# Nanobody variants against a Sulfuricurvum beta flower protein

The nanobody covered a surface made of a short helix with acidic residues, neighbouring strands with exposed hydrophobic side chains, and several loops, one of them rich in proline. This surface belonged to the 4-fold beta flower domain-containing protein from Sulfuricurvum.

Target sequence: MEPIFNRHGRTIGWLYNGVIYDRKNYCRAFIRDFNVFSYNAQHLGIIHKGVFFDKRGQRIAYMDEASYDPRLPIPEISPPPPIPSSAPQAPMNTVPSKTLRDSNHWSPLNWETFLYG

Starting nanobody: EVQLVESGGGLVQPGGSLRLSCAASGFPVNNRRVGWFRQAPGQEREFVALIGARVGRTDYEDSAKGRFTISRDNAKNTVYLQMNSLKPEDTGVYFCAALRPFSTNRNDYDYWGQGTQVTVSS

Predicted complex (target, then binder):
Amino acid sequence: MEPIFNRHGRTIGWLYNGVIYDRKNYCRAFIRDFNVFSYNAQHLGIIHKGVFFDKRGQRIAYMDEASYDPRLPIPEISPPPPIPSSAPQAPMNTVPSKTLRDSNHWSPLNWETFLYG
Amino acid sequence: EVQLVESGGGLVQPGGSLRLSCAASGFPVNNRRVGWFRQAPGQEREFVALIGARVGRTDYEDSAKGRFTISRDNAKNTVYLQMNSLKPEDTGVYFCAALRPFSTNRNDYDYWGQGTQVTVSS
Repeated sequence: MEPIFNRHGRTIGWLYNGVIYDRKNYCRAFIRDFNVFSYNAQHLGIIHKGVFFDKRGQRIAYMDEASYDPRLPIPEISPPPPIPSSAPQAPMNTVPSKTLRDSNHWSPLNWETFLYG
Repeated sequence: EVQLVESGGGLVQPGGSLRLSCAASGFPVNNRRVGWFRQAPGQEREFVALIGARVGRTDYEDSAKGRFTISRDNAKNTVYLQMNSLKPEDTGVYFCAALRPFSTNRNDYDYWGQGTQVTVSS
């Protein structure tokens, strides 16, 4: 599993084979064609070059590979990841909503609110 | 051109140690995730270990935990696999591989080395 970091460079979850896990190892979201969906088929946002964006195009989280961008904090060394729990079957009826582009601002959402939709 | 060249394989007794090297060229080794895989004759290639990009977060398959250590030297542009307490089951060809930049799929490796043989036998 690969860590996901918030605006403070702190570990807030994990990514494994396109599935987003929270800190308690629950499957919360999945990635399809660079779009992030909940398991209720809600479009949550996008991932682009290792950065998660909300539906307004604002940064919400990032991956280690993205941290070379000077606009992102240097992330912490994450704790050991859990063994990935089995992911539910992703819903087939996923339709992305339009996403605005604004890569210069952090989202006002916290990570939990983002995952909930 | 991206190239990965493994070295350090050989014949070792059970309980012994080896250190494998993966010399990378064509990219800074800390800009991409790099993994080690092994393949026994007649078997599928299996994941052994992965090191993350900037922070260098490590991940291991279950049987390697506590015995193997993945590391890197950014100045030498090289990834290492220190293998301790080797068992006959560890015998195989060891490959290093680079994960495609920003891939969300841990099986999306776009460059592979040619491999180095490790044989654990009495």

All structures and outcomes were computed rather than measured, with each swap judged by how a structure prediction model scored the interface. Numbering ran sequentially along each chain, without an antibody scheme.

In the starting model, all three of the binder's CDR loops met the target stretch from D64 to Y68. CDR1 also reached target E2, CDR2 lay along the proline-rich loop, and CDR3 extended to target L15 through G18 and I31.

1. Swapping D to N at position 59 in CDR2 gave a far poorer predicted binder than the start. D59 had only grazed target M1, and the mutant could not be placed reliably on the target. The swap removed a negative charge with little change in shape, but so slight a contact did not explain the loss.

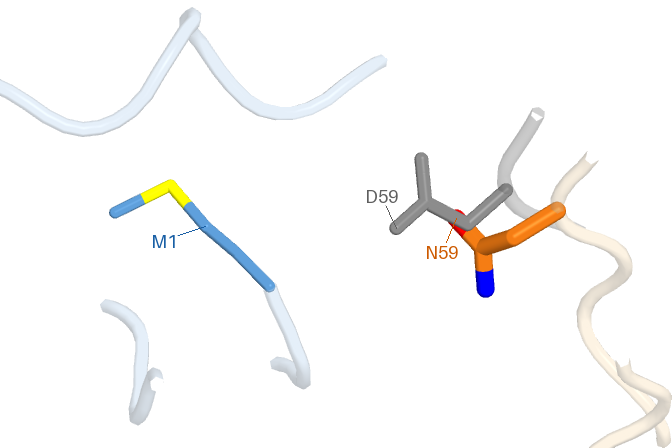
D to N at position 59 near target M1, with the old side chain gray, the new one orange and target residues blue. In every panel, a dashed line is a polar contact in that particular model; a bond that most other predictions lack is treated as absent in the text.

2. The mutant with R to I at position 54 in CDR2 was inferior to the start by the score. R54 had rested against target S67 and Y68, hydrogen bonding to the S67 backbone and, through its own backbone, to target D64. Isoleucine lacked arginine's reach and polar tip, though the model was too uncertain to show which contacts survived.

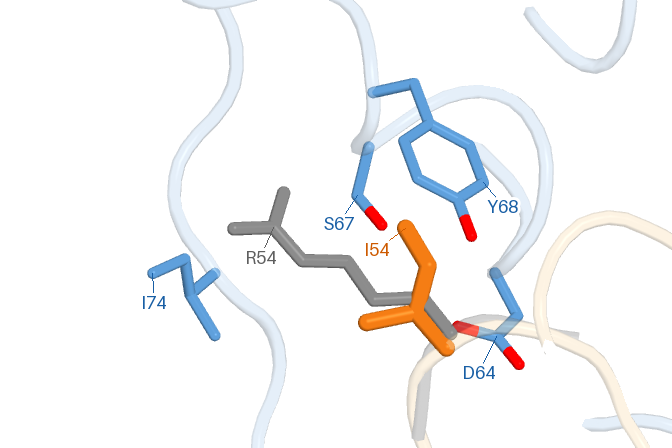
R to I at position 54, with target D64, S67, Y68 and I74.

3. R to S at position 54 made a far poorer predicted binder than the start. No dependable binding arrangement emerged. Serine was probably too small to replace the packing of arginine against target S67 and Y68.

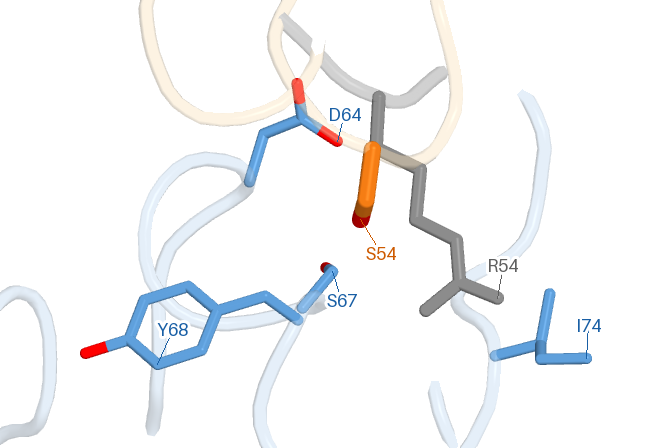
R to S at position 54, with target D64, S67, Y68 and I74.

4. With F to S at position 102 in CDR3, the design was far inferior to the start by the score. F102 had lain against target K49 and E65, with a backbone hydrogen bond to E65. The mutant's placement was uncertain, perhaps because a small polar side chain could not cover the carbon stems of those charged residues as the ring had.

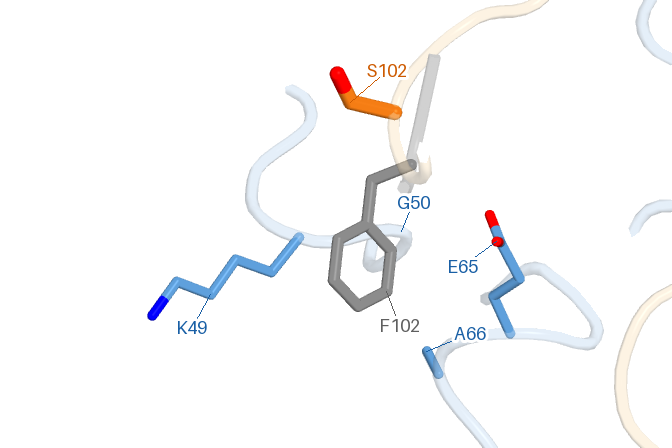
F to S at position 102, overlaid on the earlier design's pose, with target K49, G50, E65 and A66.

5. T to V at position 104 in CDR3 produced a better predicted binder, which replaced the start as the best design so far. T104 had contacted target L15 and I31 and shared a backbone-to-backbone hydrogen bond with target G18. Valine kept all of this and added packing against G18. A methyl in place of threonine's hydroxyl probably suited this hydrophobic patch while preserving the branched shape.

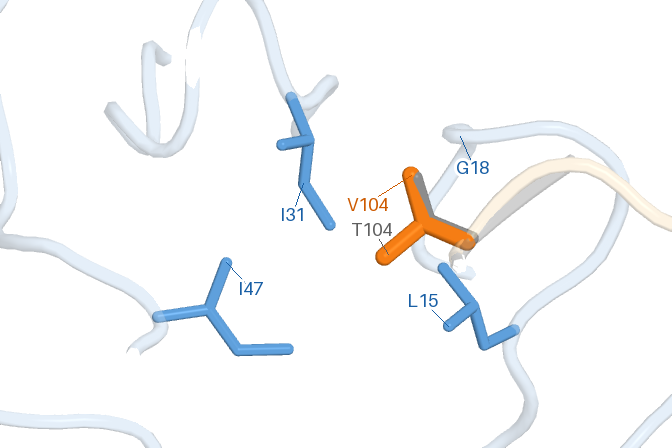
T to V at position 104, with target L15, G18, I31 and I47.

6. Made on the V104 design, R to K at position 33 in CDR1 was far inferior by the score. R33 had leaned on target E2 and formed salt bridges with E2 and E65. Lysine kept the charge, yet the complex was no longer predicted with confidence. Arginine's broad guanidinium group may have been needed to span these glutamates.

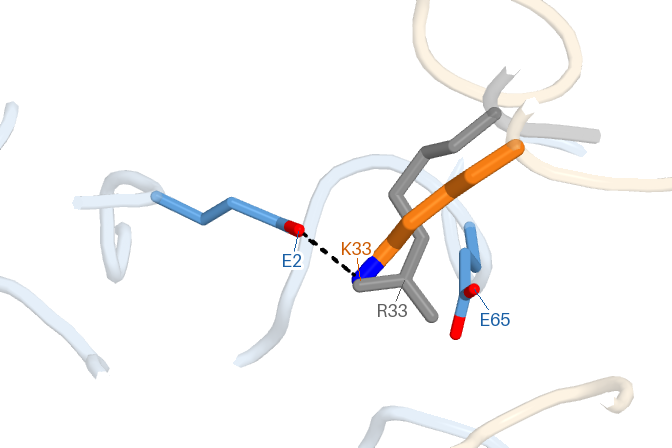
R to K at position 33, with target E2 and E65.

7. F to K at position 102 yielded a far poorer predicted binder than the V104 design. There the ring had covered target K49, G50 and E65, whereas the mutant had no reliable placement. Lysine might in principle have paired with E65, but it gave up the flat nonpolar surface and would have brought a positive charge near K49.

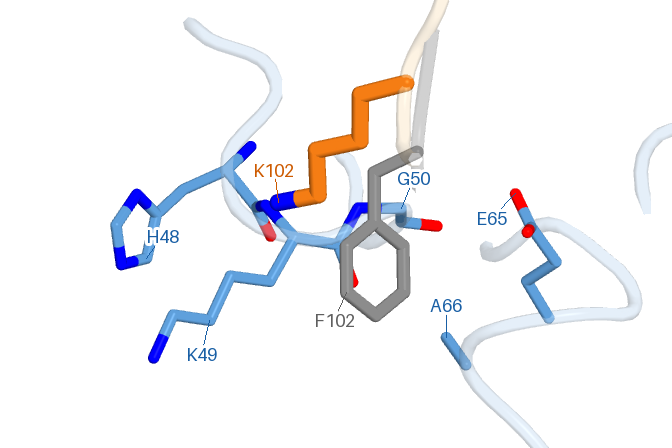
F to K at position 102, overlaid on the earlier design's pose, with target H48, K49, G50, E65 and A66.

8. R to I at position 54, this time alongside V104, was far inferior by the score to the best design so far. In that design R54 had reached target I74 as well as S67 and Y68. A hydrophobic neighbour was apparently not enough to favor isoleucine, and the mutant's contacts again could not be trusted.

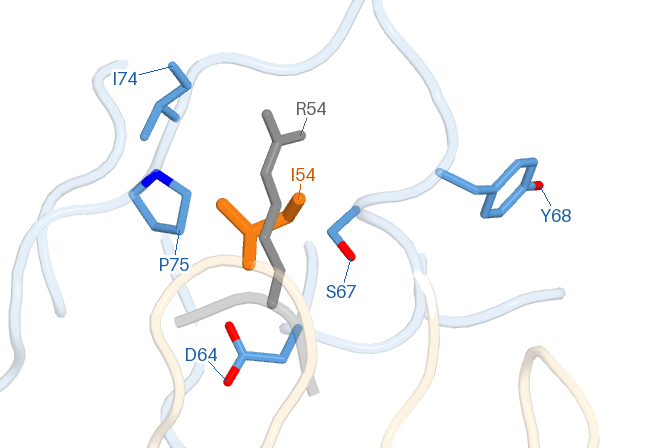
R to I at position 54, with target D64, S67, Y68, I74 and P75.

9. The swap of L to N at position 99 in CDR3 left a far poorer predicted binder than the V104 design. L99 had merely brushed target E2, so direct contacts did not account for the drop or for the uncertain model that resulted. Leucine may instead have supported the shape of CDR3.

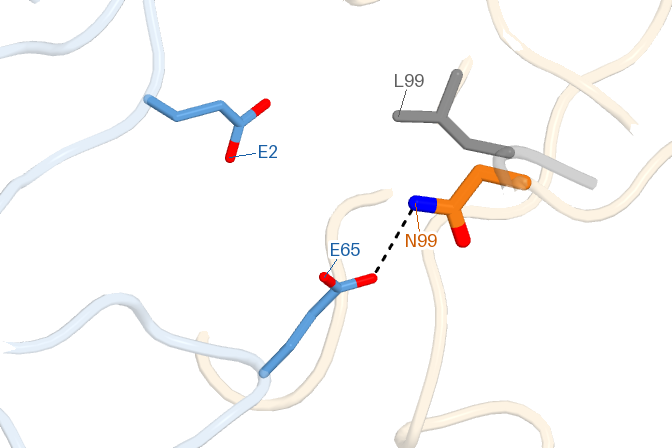
L to N at position 99, with target E2 and E65.

10. F to N at position 102 was far inferior by the score to the V104 design. The ring that had met target K49, G50 and E65 was gone, and no convincing complex was found. Serine, lysine and asparagine had all fared badly, suggesting a need for aromatic or hydrophobic bulk here.

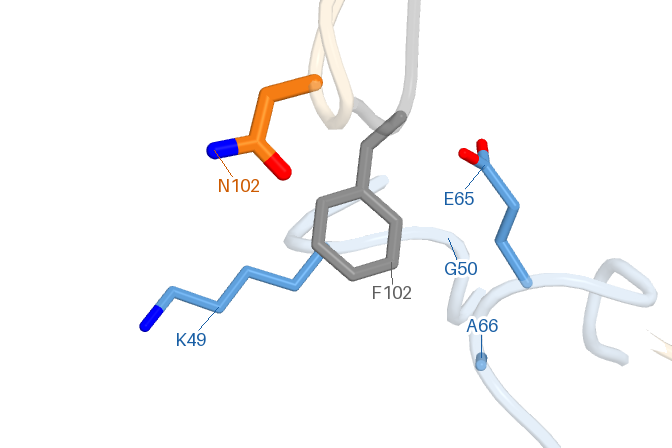
F to N at position 102, overlaid on the earlier design's pose, with target K49, G50, E65 and A66.

11. Changing N to D at position 31 in CDR1 gave a poorer predicted binder than the V104 design. N31 had made glancing contact with target E65 and Y68, and aspartate kept only the touch on E65. Binder F102 gained packing against Y68, but binder N30 lost its hydrogen bonds to that tyrosine, and binder A53 lost its backbone bond to target D64. Repulsion from the acidic helix may have shifted the loops.

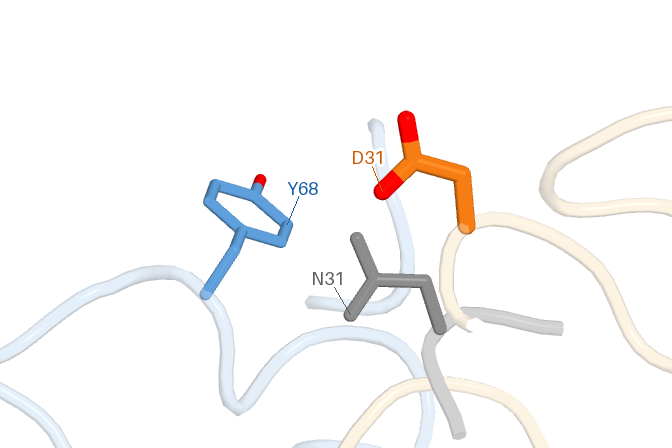
N to D at position 31, with target Y68.

12. The mutant carrying A to G at position 53 in CDR2 was inferior by the score to the V104 design. A53 had sat against target E65, its backbone hydrogen bonded to target D64. With glycine the binding geometry became uncertain, plausibly because the methyl contact was gone and the loop was more flexible.

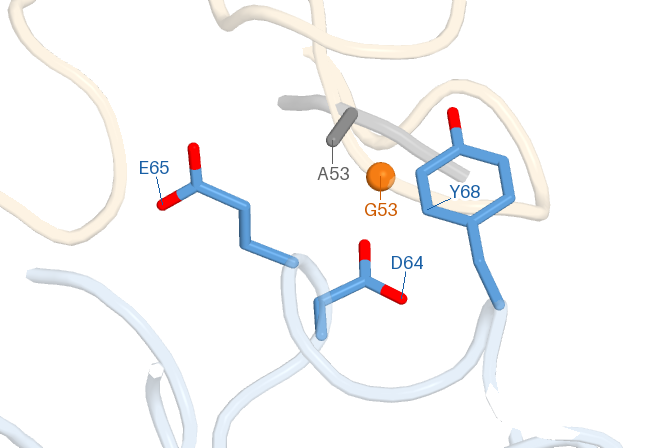
A to G at position 53, with target D64, E65 and Y68.

13. R to N at position 33 resulted in a far poorer predicted binder than the V104 design. Short, neutral asparagine could not reproduce the salt bridges to target E2 and E65, and the model settled on no clear arrangement. Together with the lysine mutant, this suggested that arginine's shape mattered along with its charge.

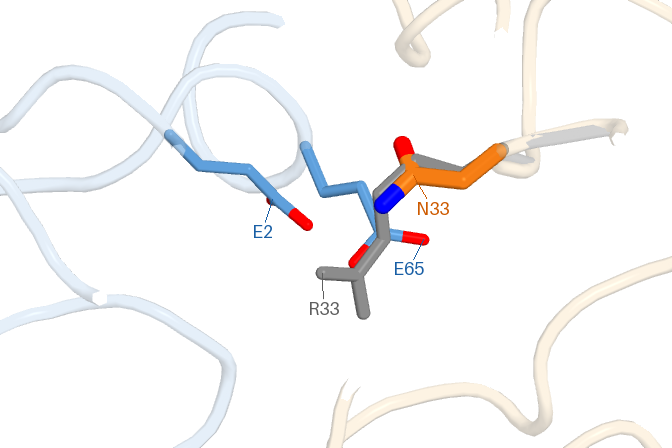
R to N at position 33, overlaid on the earlier design's pose, with target E2 and E65.

14. N to Y at position 105 in CDR3 was superior by the score and joined V104 in the best design so far. N105 had scarcely reached target N17, while tyrosine settled against both N17 and G18. Binder R106 also gained a hydrogen bond to target Y16. The ring probably helped by covering more of this turn and steadying its neighbour.

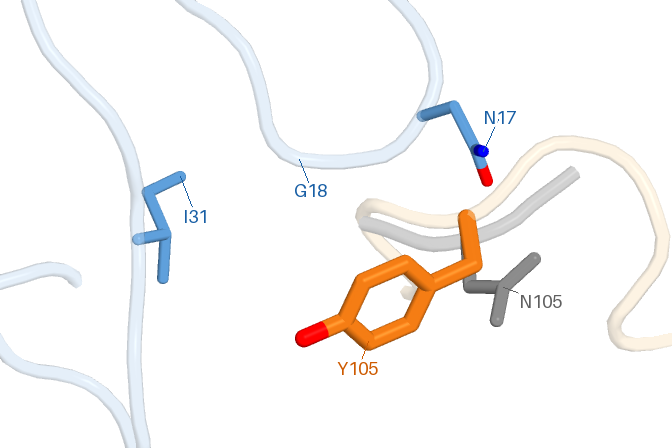
N to Y at position 105, with target N17, G18 and I31.

15. Adding N to R at position 31 made a better predicted binder still, and the swap was kept with V104 and Y105. Where asparagine had only skimmed target E65 and Y68, arginine lay against Y68. Its length probably supplied that contact. Positive charge near the acidic helix may also have helped, consistent with the aspartate result, although no salt bridge appeared.

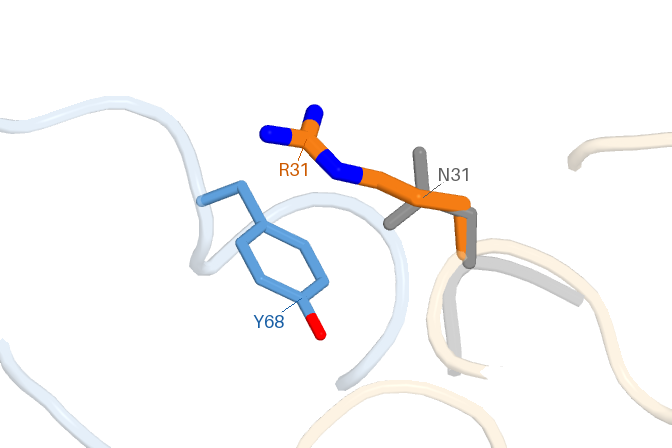
N to R at position 31, with target Y68.

16. R to V at position 54 was about level by the score with the best design so far, and was not kept. Valine retained the backbone hydrogen bond to target D64 and the contact with Y68, trading contacts with target S67 and I74 for packing against D64 and E65. Binder N30 lost its backbone bond to Y68. The new packing may have offset these losses. Since isoleucine and serine had been tested without R31 and Y105, the tolerance could have come from either valine or the changed background.

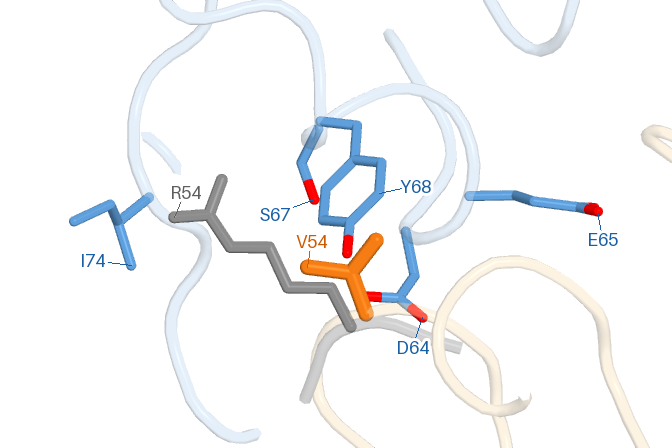
R to V at position 54, with target D64, E65, S67, Y68 and I74.

The best design overall was mutant 15, which combined N to R at position 31, T to V at position 104 and N to Y at position 105. It was a far better predicted binder than the start, with a confidently modelled interface.

Final nanobody: EVQLVESGGGLVQPGGSLRLSCAASGFPVNRRRVGWFRQAPGQEREFVALIGARVGRTDYEDSAKGRFTISRDNAKNTVYLQMNSLKPEDTGVYFCAALRPFSVYRNDYDYWGQGTQVTVSS

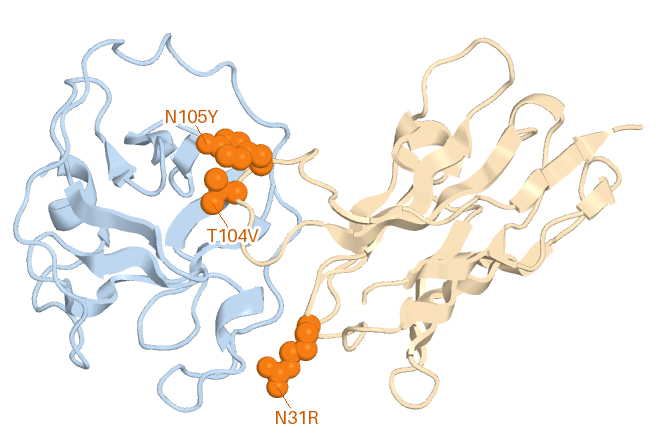
The final complex, with the target pale blue, the binder pale orange and side chains that differ from the start as orange spheres.

Around the target's acidic helix, the predictions favored a binder with arginine at 33 bridging target E2 and E65, phenylalanine at 102 covering target K49 and E65, and alanine over glycine at 53. Arginine at 31 and 54 suited the area around target Y68, with valine a comparable option at 54 in the final background. In CDR3, they favored nonpolar valine at 104 against target L15 and I31, and tyrosine at 105 over target N17 and G18.

They disfavored negative charge at 31, lysine or asparagine at 33, serine or isoleucine at 54, and polar replacements for the ring at 102. They also favored keeping binder D59 and L99, where asparagine was very costly even though both residues had little contact with the target.